Designing a minibinder against an unannotated Arthrobacter protein

The target is an unannotated protein from Arthrobacter sp. H5, or possibly one domain of it.

Target sequence: MGSNKPRNERVRKGPAKCRVCNKALVTAQERTLGHCHACPVDRDEHTFGALRQWRLELSRERQVPAYIICTDATLLAIAEQKPDSLDALASIPGIGPAKLTEFGEELLDVVRAQS

Starting binder: SLEELKEAIEEVINSGLSAKELRKILLFLMSSYYGEERGESAIKVYFRKKKELANASKEELKGKLEQIKKELSDKMSASTINEMKEFIKDFLNQ

Computed backbone of the complex, before any changes:
């Protein structure tokens, strides 16, 4: 009985190999970004990784699936736009009033820590 | 678009997905819908609806997906509609 991981969020459209060094991508973050952690990281991708780490820790603390907190699409948009205020954060797709109230300051703290 | 989201929901309803998979999709859609419609915490909606749906049959879960499909309207923001659509598409492309 060989059981493999179910085909859930791990099955992404991203490449299976690093676009810089062409080695196999191991972690979900590497597959999302398209490069391994040993290769040069753009600042936006570093921020995205920090946001995903924040979400993982919160997911474990609150005992909810990560996608209930924020989707990858939302975190990627935050990493690209680098909002510096709650008003700027509110303009990002996926950040409604409830998420702004619950997570807004934490999200801004993560973004600020990466500058 | 709203039309693309409704088509994606229809595809889920007509899929061979398990009750567990249907419940996961439904929990995401409800947390997003009630978050925008009522300003409710997605975490609170998740736990409330998880409890309500814990013993729901496949048929009941599909019925609730039909209800959400009918209740969705252009009063929902384009970003929420797109987020829901992309979640479903990622789920179905497995």
């Amino acid at each position: 009985m060989g059981s493999n991981k179910p085909r859930n969020e791990r099955v992404r459209k991203g490449p299976a190999k690093c676009r810089v060094c062409n080695k196999a991508l191991v972690t979900a973050q590497e597959r999302t970004l398209g490069h391994c952690h040993a290769c040069p990281v753009d600042r936006d991708e570093h921020t995205f990784g920090a946001l995903r780490q924040w979400r993982l820790e919160l997911s474990r603390e609150r005992q909810v699936p990560a996608y209930i907190i924020c989707t990858d699409a939302t975190l990627l948009a935050i990493a690209e736009q680098k909002p510096d205020s709650l008003d700027a954060l509110a303009s990002i797709p996926g950040i409604g009033p409830a998420k702004l109230t619950e997570f807004g300051e934490e999200l801004l703290d993560v973004v600020r820590a990466q500058s | 678009s709203l039309e693309e989201l409704k088509e994606a929901i229809e595809e889920v309803i007509n899929s061979g997905l398990s009750a567990k998979e249907l419940r996961k999709i439904l929990l995401f859609l409800m947390s997003s819908y009630y978050g925008e419609e009522r300003g409710e915490s997605a975490i609170k909606v998740y736990f409330r609806k998880k409890k309500e749906l814990a013993n729901a049959s496949k048929e009941e879960l599909k019925g609730k997906l039909e209800q959400i499909k009918k209740e969705l309207s252009d009063k929902m923001s384009a970003s929420t509609i797109n987020e829901m659509k992309e979640f479903i598409k990622d789920f179905l492309n497995q």

Every structure and outcome here is computed, and none has been checked by experiment.

1. The first step applies I43Y and F87V to the starting design, and the variant ranks far worse. Originally, binder Ile43 in helix 3 rests against target Arg62, Val64 and Phe103, while binder Phe87 in helix 5 meets target Tyr67. The variant cannot be placed reliably, so disruption of either largely nonpolar contact is only a plausible cause.

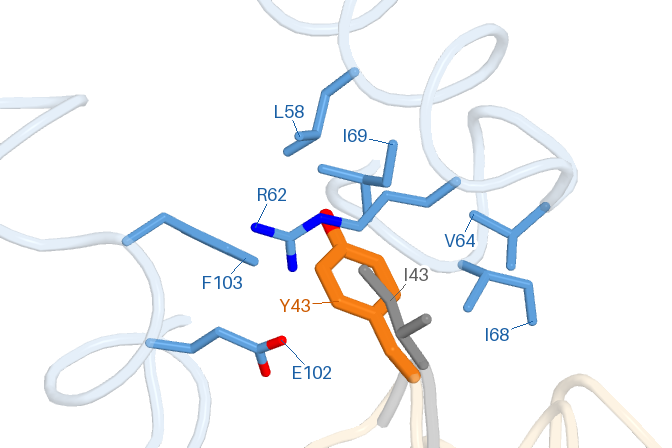
The I43Y edit, old side chain gray and new orange, with target residues including Arg62, Val64 and Phe103 in blue. Dashes in these pictures mark polar contacts in a single prediction; only those that persist from model to model count as bonds in the text.

2. Together, I43F, F47H, F87L and Q94S are predicted to be harmless, ranking about level with the start. Binder Phe43 reaches additional target residues, including Leu58, Ile68 and Ile69, and binder His47 hydrogen-bonds to the target backbone at Arg62 and Gln63. Binder Leu87 keeps target Tyr67. The pose shifts, however, and lost contacts with target Thr71 and Pro93 may offset the gains. The start remains the incumbent.

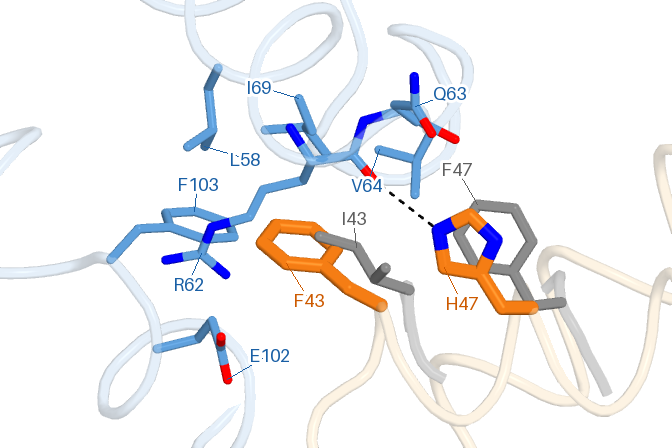
I43F and F47H beside target Leu58, Arg62, Gln63, Val64 and Phe103.

3. With F28V, S31V and E83L, the design comes out behind in the prediction. In binder helix 2, Val31 gains contact with target Ile68, but the smaller Val28 loses target Thr71. In binder helix 5, Leu83 cannot make glutamate's hydrogen bonds to target Thr71 and Thr74. Losses around these threonines probably outweigh the gains.

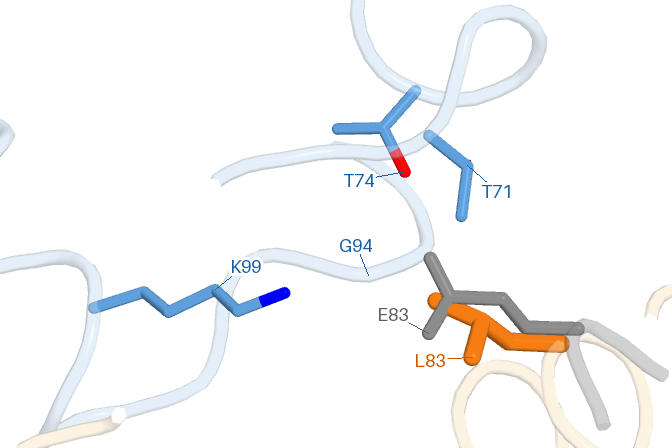
E83L with target Thr71, Thr74, Gly94 and Lys99.

4. The pair S79D and Q94R underperforms in silico. Binder Asp79 touches target Pro93 as serine did, and the binder's last residue gives up only a marginal contact. The pose shifts and binder Lys24 leaves target Tyr67, though the local contacts do not explain why.

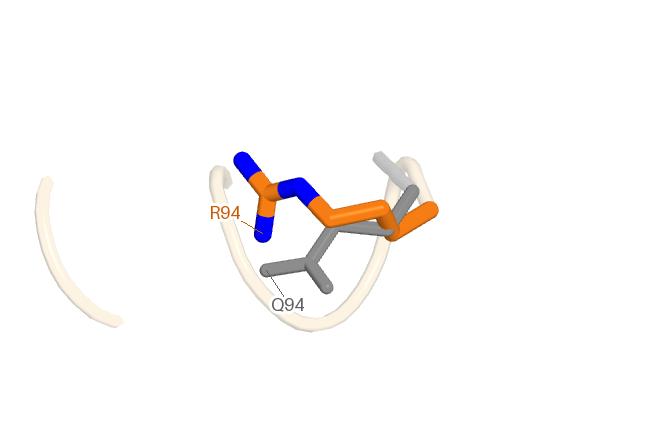
Q94R, with the old binder laid onto the new pose and no target residue near enough to draw.

5. The edits S1G, A42I and D90E are predicted to boost binding. Binder Ala42 in helix 3 hardly reached the target, whereas Ile42 lies against target Ala98 and Lys99 and makes a backbone hydrogen bond to Glu102. In the shifted pose, binder Glu36 meets target Pro97, and binder Glu83 forms a salt bridge with target Lys99. The larger side chain at 42 is the likeliest cause, since the other edited sites make no steady contact, but it is not tested alone. All three edits carry forward.

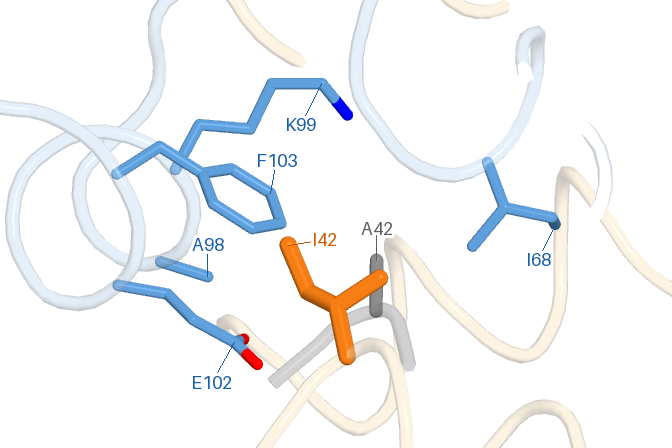
A42I among target Ala98, Lys99, Glu102 and Phe103.

6. Combining F47E, E83W and E90D ranks worse than the new incumbent. Binder Phe47 covered target Gln63 and Val64, while Glu47 only grazes target Arg62. Binder Trp83 still touches target Gly94 and Lys99 but has no charge for the salt bridge. Either loss could matter.

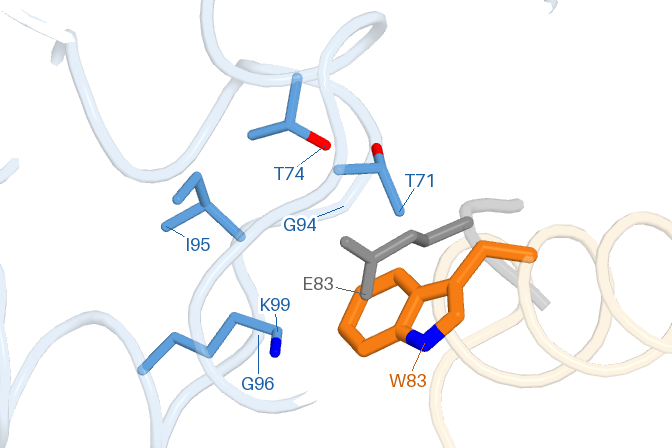
E83W near target Thr71, Thr74, Gly94 and Lys99.

7. Next come K24L, E83K and F91Y, which are predicted to be very harmful. No dependable pose emerges. Binder Lys83 would put a positive charge beside target Lys99, so repulsion is a reasonable inference, although replacing binder Lys24, which lay against target Tyr67, may contribute.

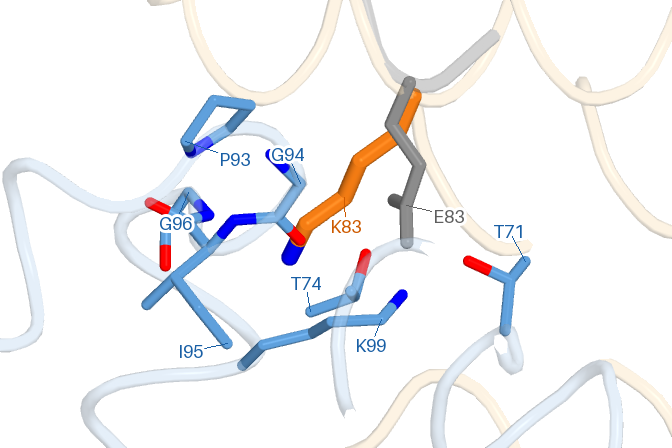
E83K laid onto the earlier design's pose, near target Thr71, Gly94 and Lys99.

8. A variant with Y46V, F47A, E83D and Q94I comes out behind in the prediction. Binder helix 3 loses aromatic bulk: Val46 no longer reaches target Pro65, and Ala47 leaves target Gln63 and Val64. Binder Ile43 also loses target Phe103. Because binder Asp83 retains the salt bridge, thinner packing is the more apparent explanation, despite some new contacts from helix 2.

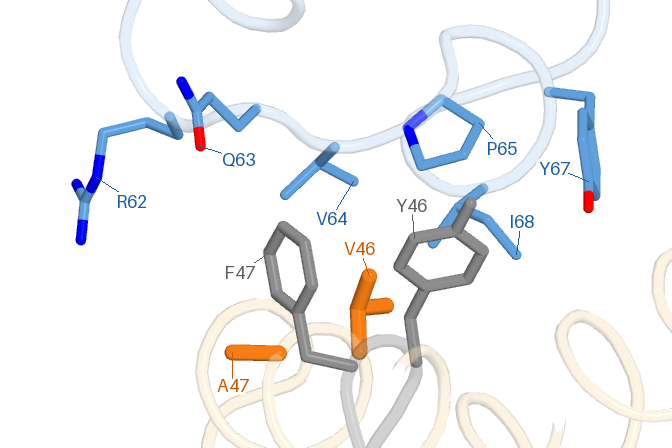
Y46V and F47A facing target Gln63, Val64, Pro65 and Ile68.

9. Making S79N and E86D outperforms the incumbent in silico. Binder Ser79 in helix 5 only skimmed a target loop. Asn79 hydrogen-bonds to the target backbone at Ala90, Ile92 and Ile95, lies against Pro93 and Ile95, and adds a main-chain bond with Gly94. An amide can both donate and accept hydrogen bonds, which suits exposed backbone and probably explains the gain, as binder Asp86 makes no steady contact. Both edits are kept.

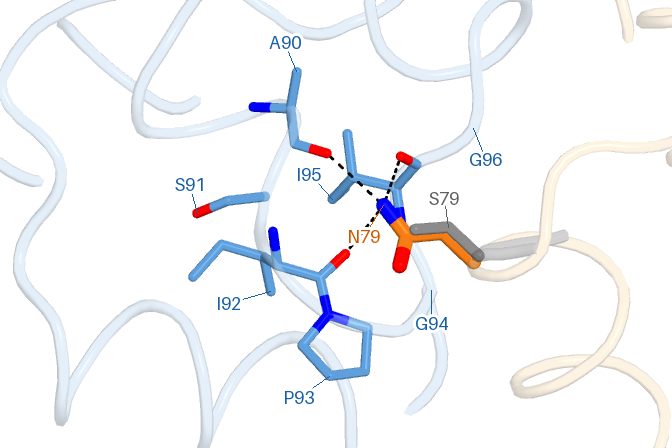
S79N beside the target stretch from Ala90 to Gly96.

10. The set L27F, G35K, N79L and E90K is predicted to diminish binding sharply. The complex is too uncertain to read contacts from. Binder Leu79 lacks the amide that bonded to the target backbone, a likely cost, but the other edits also add bulk or positive charge at the rim of the interface.

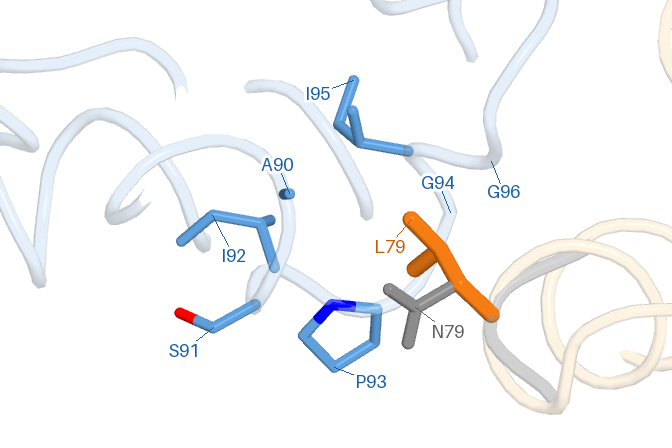
N79L laid onto the earlier design's pose, beside target Ala90 through Gly96.

11. With F28I and I43V, the design ranks far worse. Binder Ile28 keeps target Tyr67 but trades Thr71 for Ile68. Binder Val43, one carbon smaller than isoleucine, keeps target Val64 but loses Arg62 and Phe103. Both side chains seem too short to span their sites, though their effects cannot be separated.

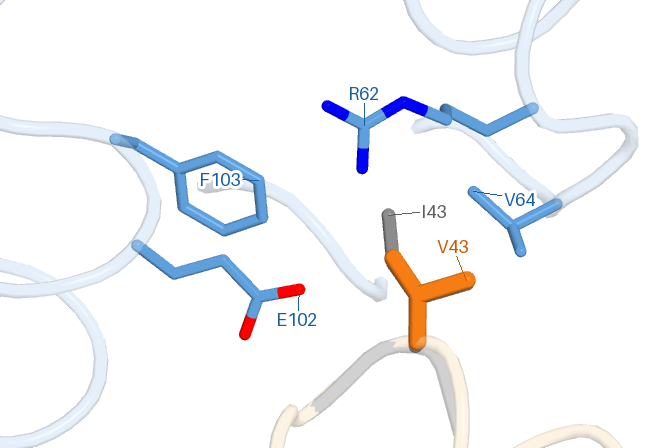
I43V with target Arg62, Val64, Glu102 and Phe103.

12. Introducing E21K, F28M and E36K puts the design far behind in the prediction. Binder Met28 holds target Tyr67 but loses Thr71, while binder Lys36 still touches target Pro97 and position 21 stays clear of the target. These modest changes do not fully explain the drop. The charge reversals in helix 2 may play a part.

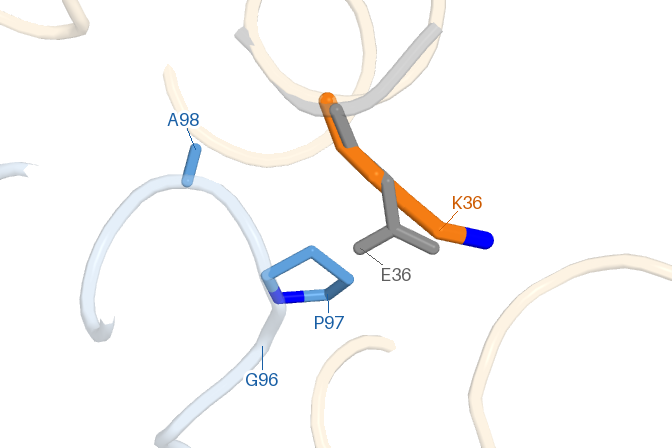
E36K next to target Gly96, Pro97 and Ala98.

13. The pair E36L and E83D underperforms badly in silico. Binder Leu36 scarcely reaches target Pro97. The shorter binder Asp83 hydrogen-bonds to target Thr71 but, unlike in step 8, loses the salt bridge to Lys99. Binder Asn79 also loses its bonds to target Ile92 and Ile95, suggesting that positions 79 and 83 depend on a shared geometry.

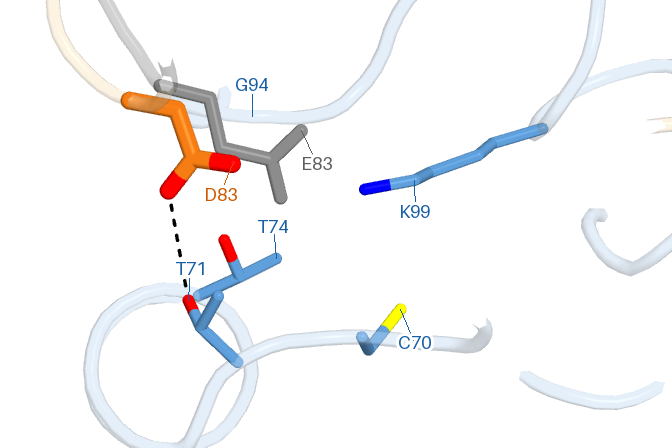
E83D among target Thr71, Thr74, Gly94 and Lys99.

14. The edits K24L, E83R and F91Y are predicted to be strongly harmful. As in step 7, the binder finds no reliable placement. This again fits repulsion between binder position 83 and target Lys99, but both steps share K24L and F91Y, so charge is not isolated as the cause.

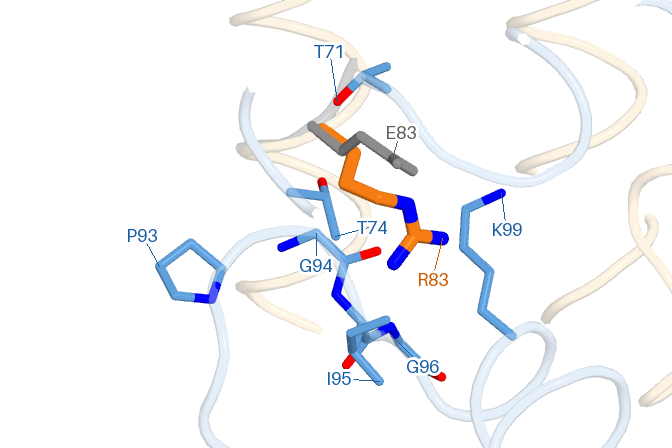
E83R laid onto the earlier design's pose, near target Thr71, Gly94 and Lys99.

15. Together, K24M, N82A, F87L and K89E come out ahead in the prediction. Binder Met24 stays against target Tyr67 and adds a backbone hydrogen bond to it, and binder Leu87 touches target Thr71 as well as Tyr67. Binder Phe28 gains target Ile68, and binder Glu83 gains hydrogen bonds to target Thr71. Binder Ala82 and Glu89 make no steady contact, so a closer fit around Tyr67 and Thr71 is the likely reason. All four edits enter the incumbent.

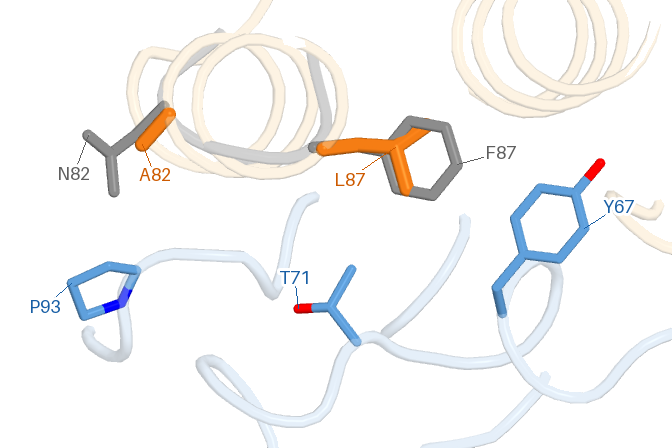
F87L and N82A with target Tyr67, Thr71 and Pro93.

16. A variant carrying E36G, E83Q and N93D ranks far worse. Binder Gly36 has no side chain to lay against target Pro97. Binder Gln83 reduces the salt bridge with target Lys99 to a hydrogen bond and loses target Thr71 and Thr74. Glutamine is close to glutamate in size, which suggests that charge matters. A new contact between binder Asp93 and target Lys13 does not compensate.

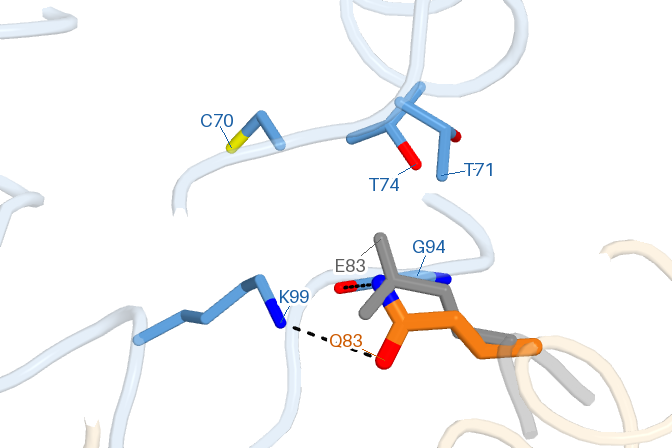
E83Q beside target Thr71, Thr74, Gly94 and Lys99.

17. The combination Y46L, F47A and E83K is predicted to diminish binding greatly. Without a trustworthy pose, the reasons are inferred: the binder loses the rings that covered target Gln63, Val64, Pro65 and Ile68, and again places a positive charge near target Lys99.

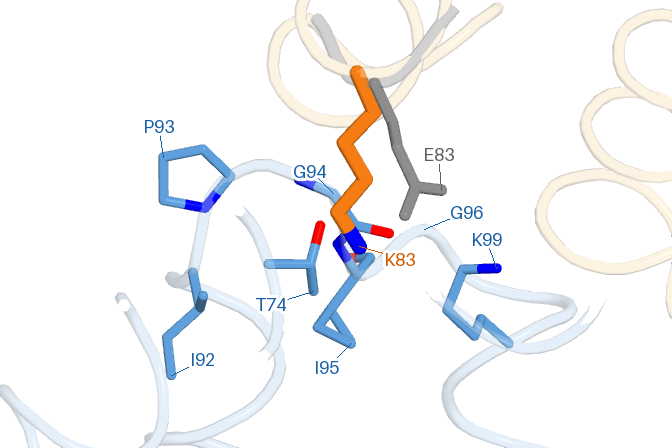
E83K laid onto the earlier design's pose, near target Thr74, Gly94 and Lys99.

The best design is the incumbent from step 15, which ranks far better than the start and has a confidently predicted interface. It carries S1G, K24M, A42I, S79N, N82A, E86D, F87L, K89E and D90E.

Final binder: GLEELKEAIEEVINSGLSAKELRMILLFLMSSYYGEERGESIIKVYFRKKKELANASKEELKGKLEQIKKELSDKMSANTIAEMKDLIEEFLNQ

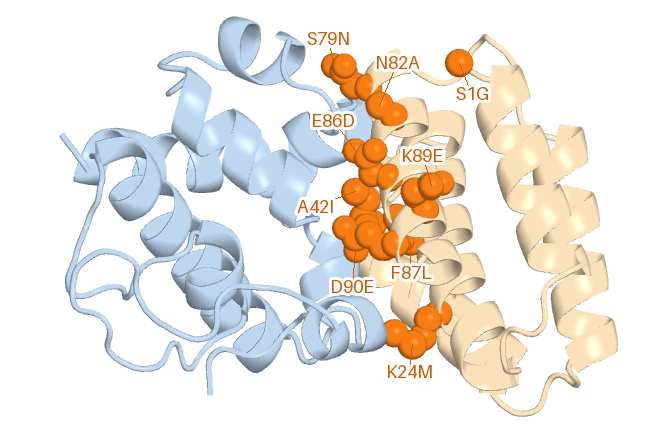
The final complex, with the target pale blue, the binder pale orange and side chains that differ from the start as orange spheres.

The predictions favor a binder that combines nonpolar coverage with a few well-placed polar groups, although each preference is inferred from grouped edits. Around target Tyr67, Ile68 and Thr71, they favor binder Met24, an aromatic Phe28 and Leu87. On binder helix 3, they favor Ile42 against target Ala98 and Lys99, a hydrophobic residue at least as large as isoleucine at 43, and rings at 46 and 47 over target Gln63 to Pro65.

The favored polar anchors are binder Asn79, whose amide meets the target backbone from Ala90 to Ile95, and binder Glu83, which has the length and charge to link target Thr71, Thr74 and Lys99. Binder Glu36 beside target Pro97 also appears worth keeping. The predictions argue against shrinking binder positions 28, 43, 46 and 47, putting leucine or aspartate at 79, and replacing Glu83, especially with a positive residue.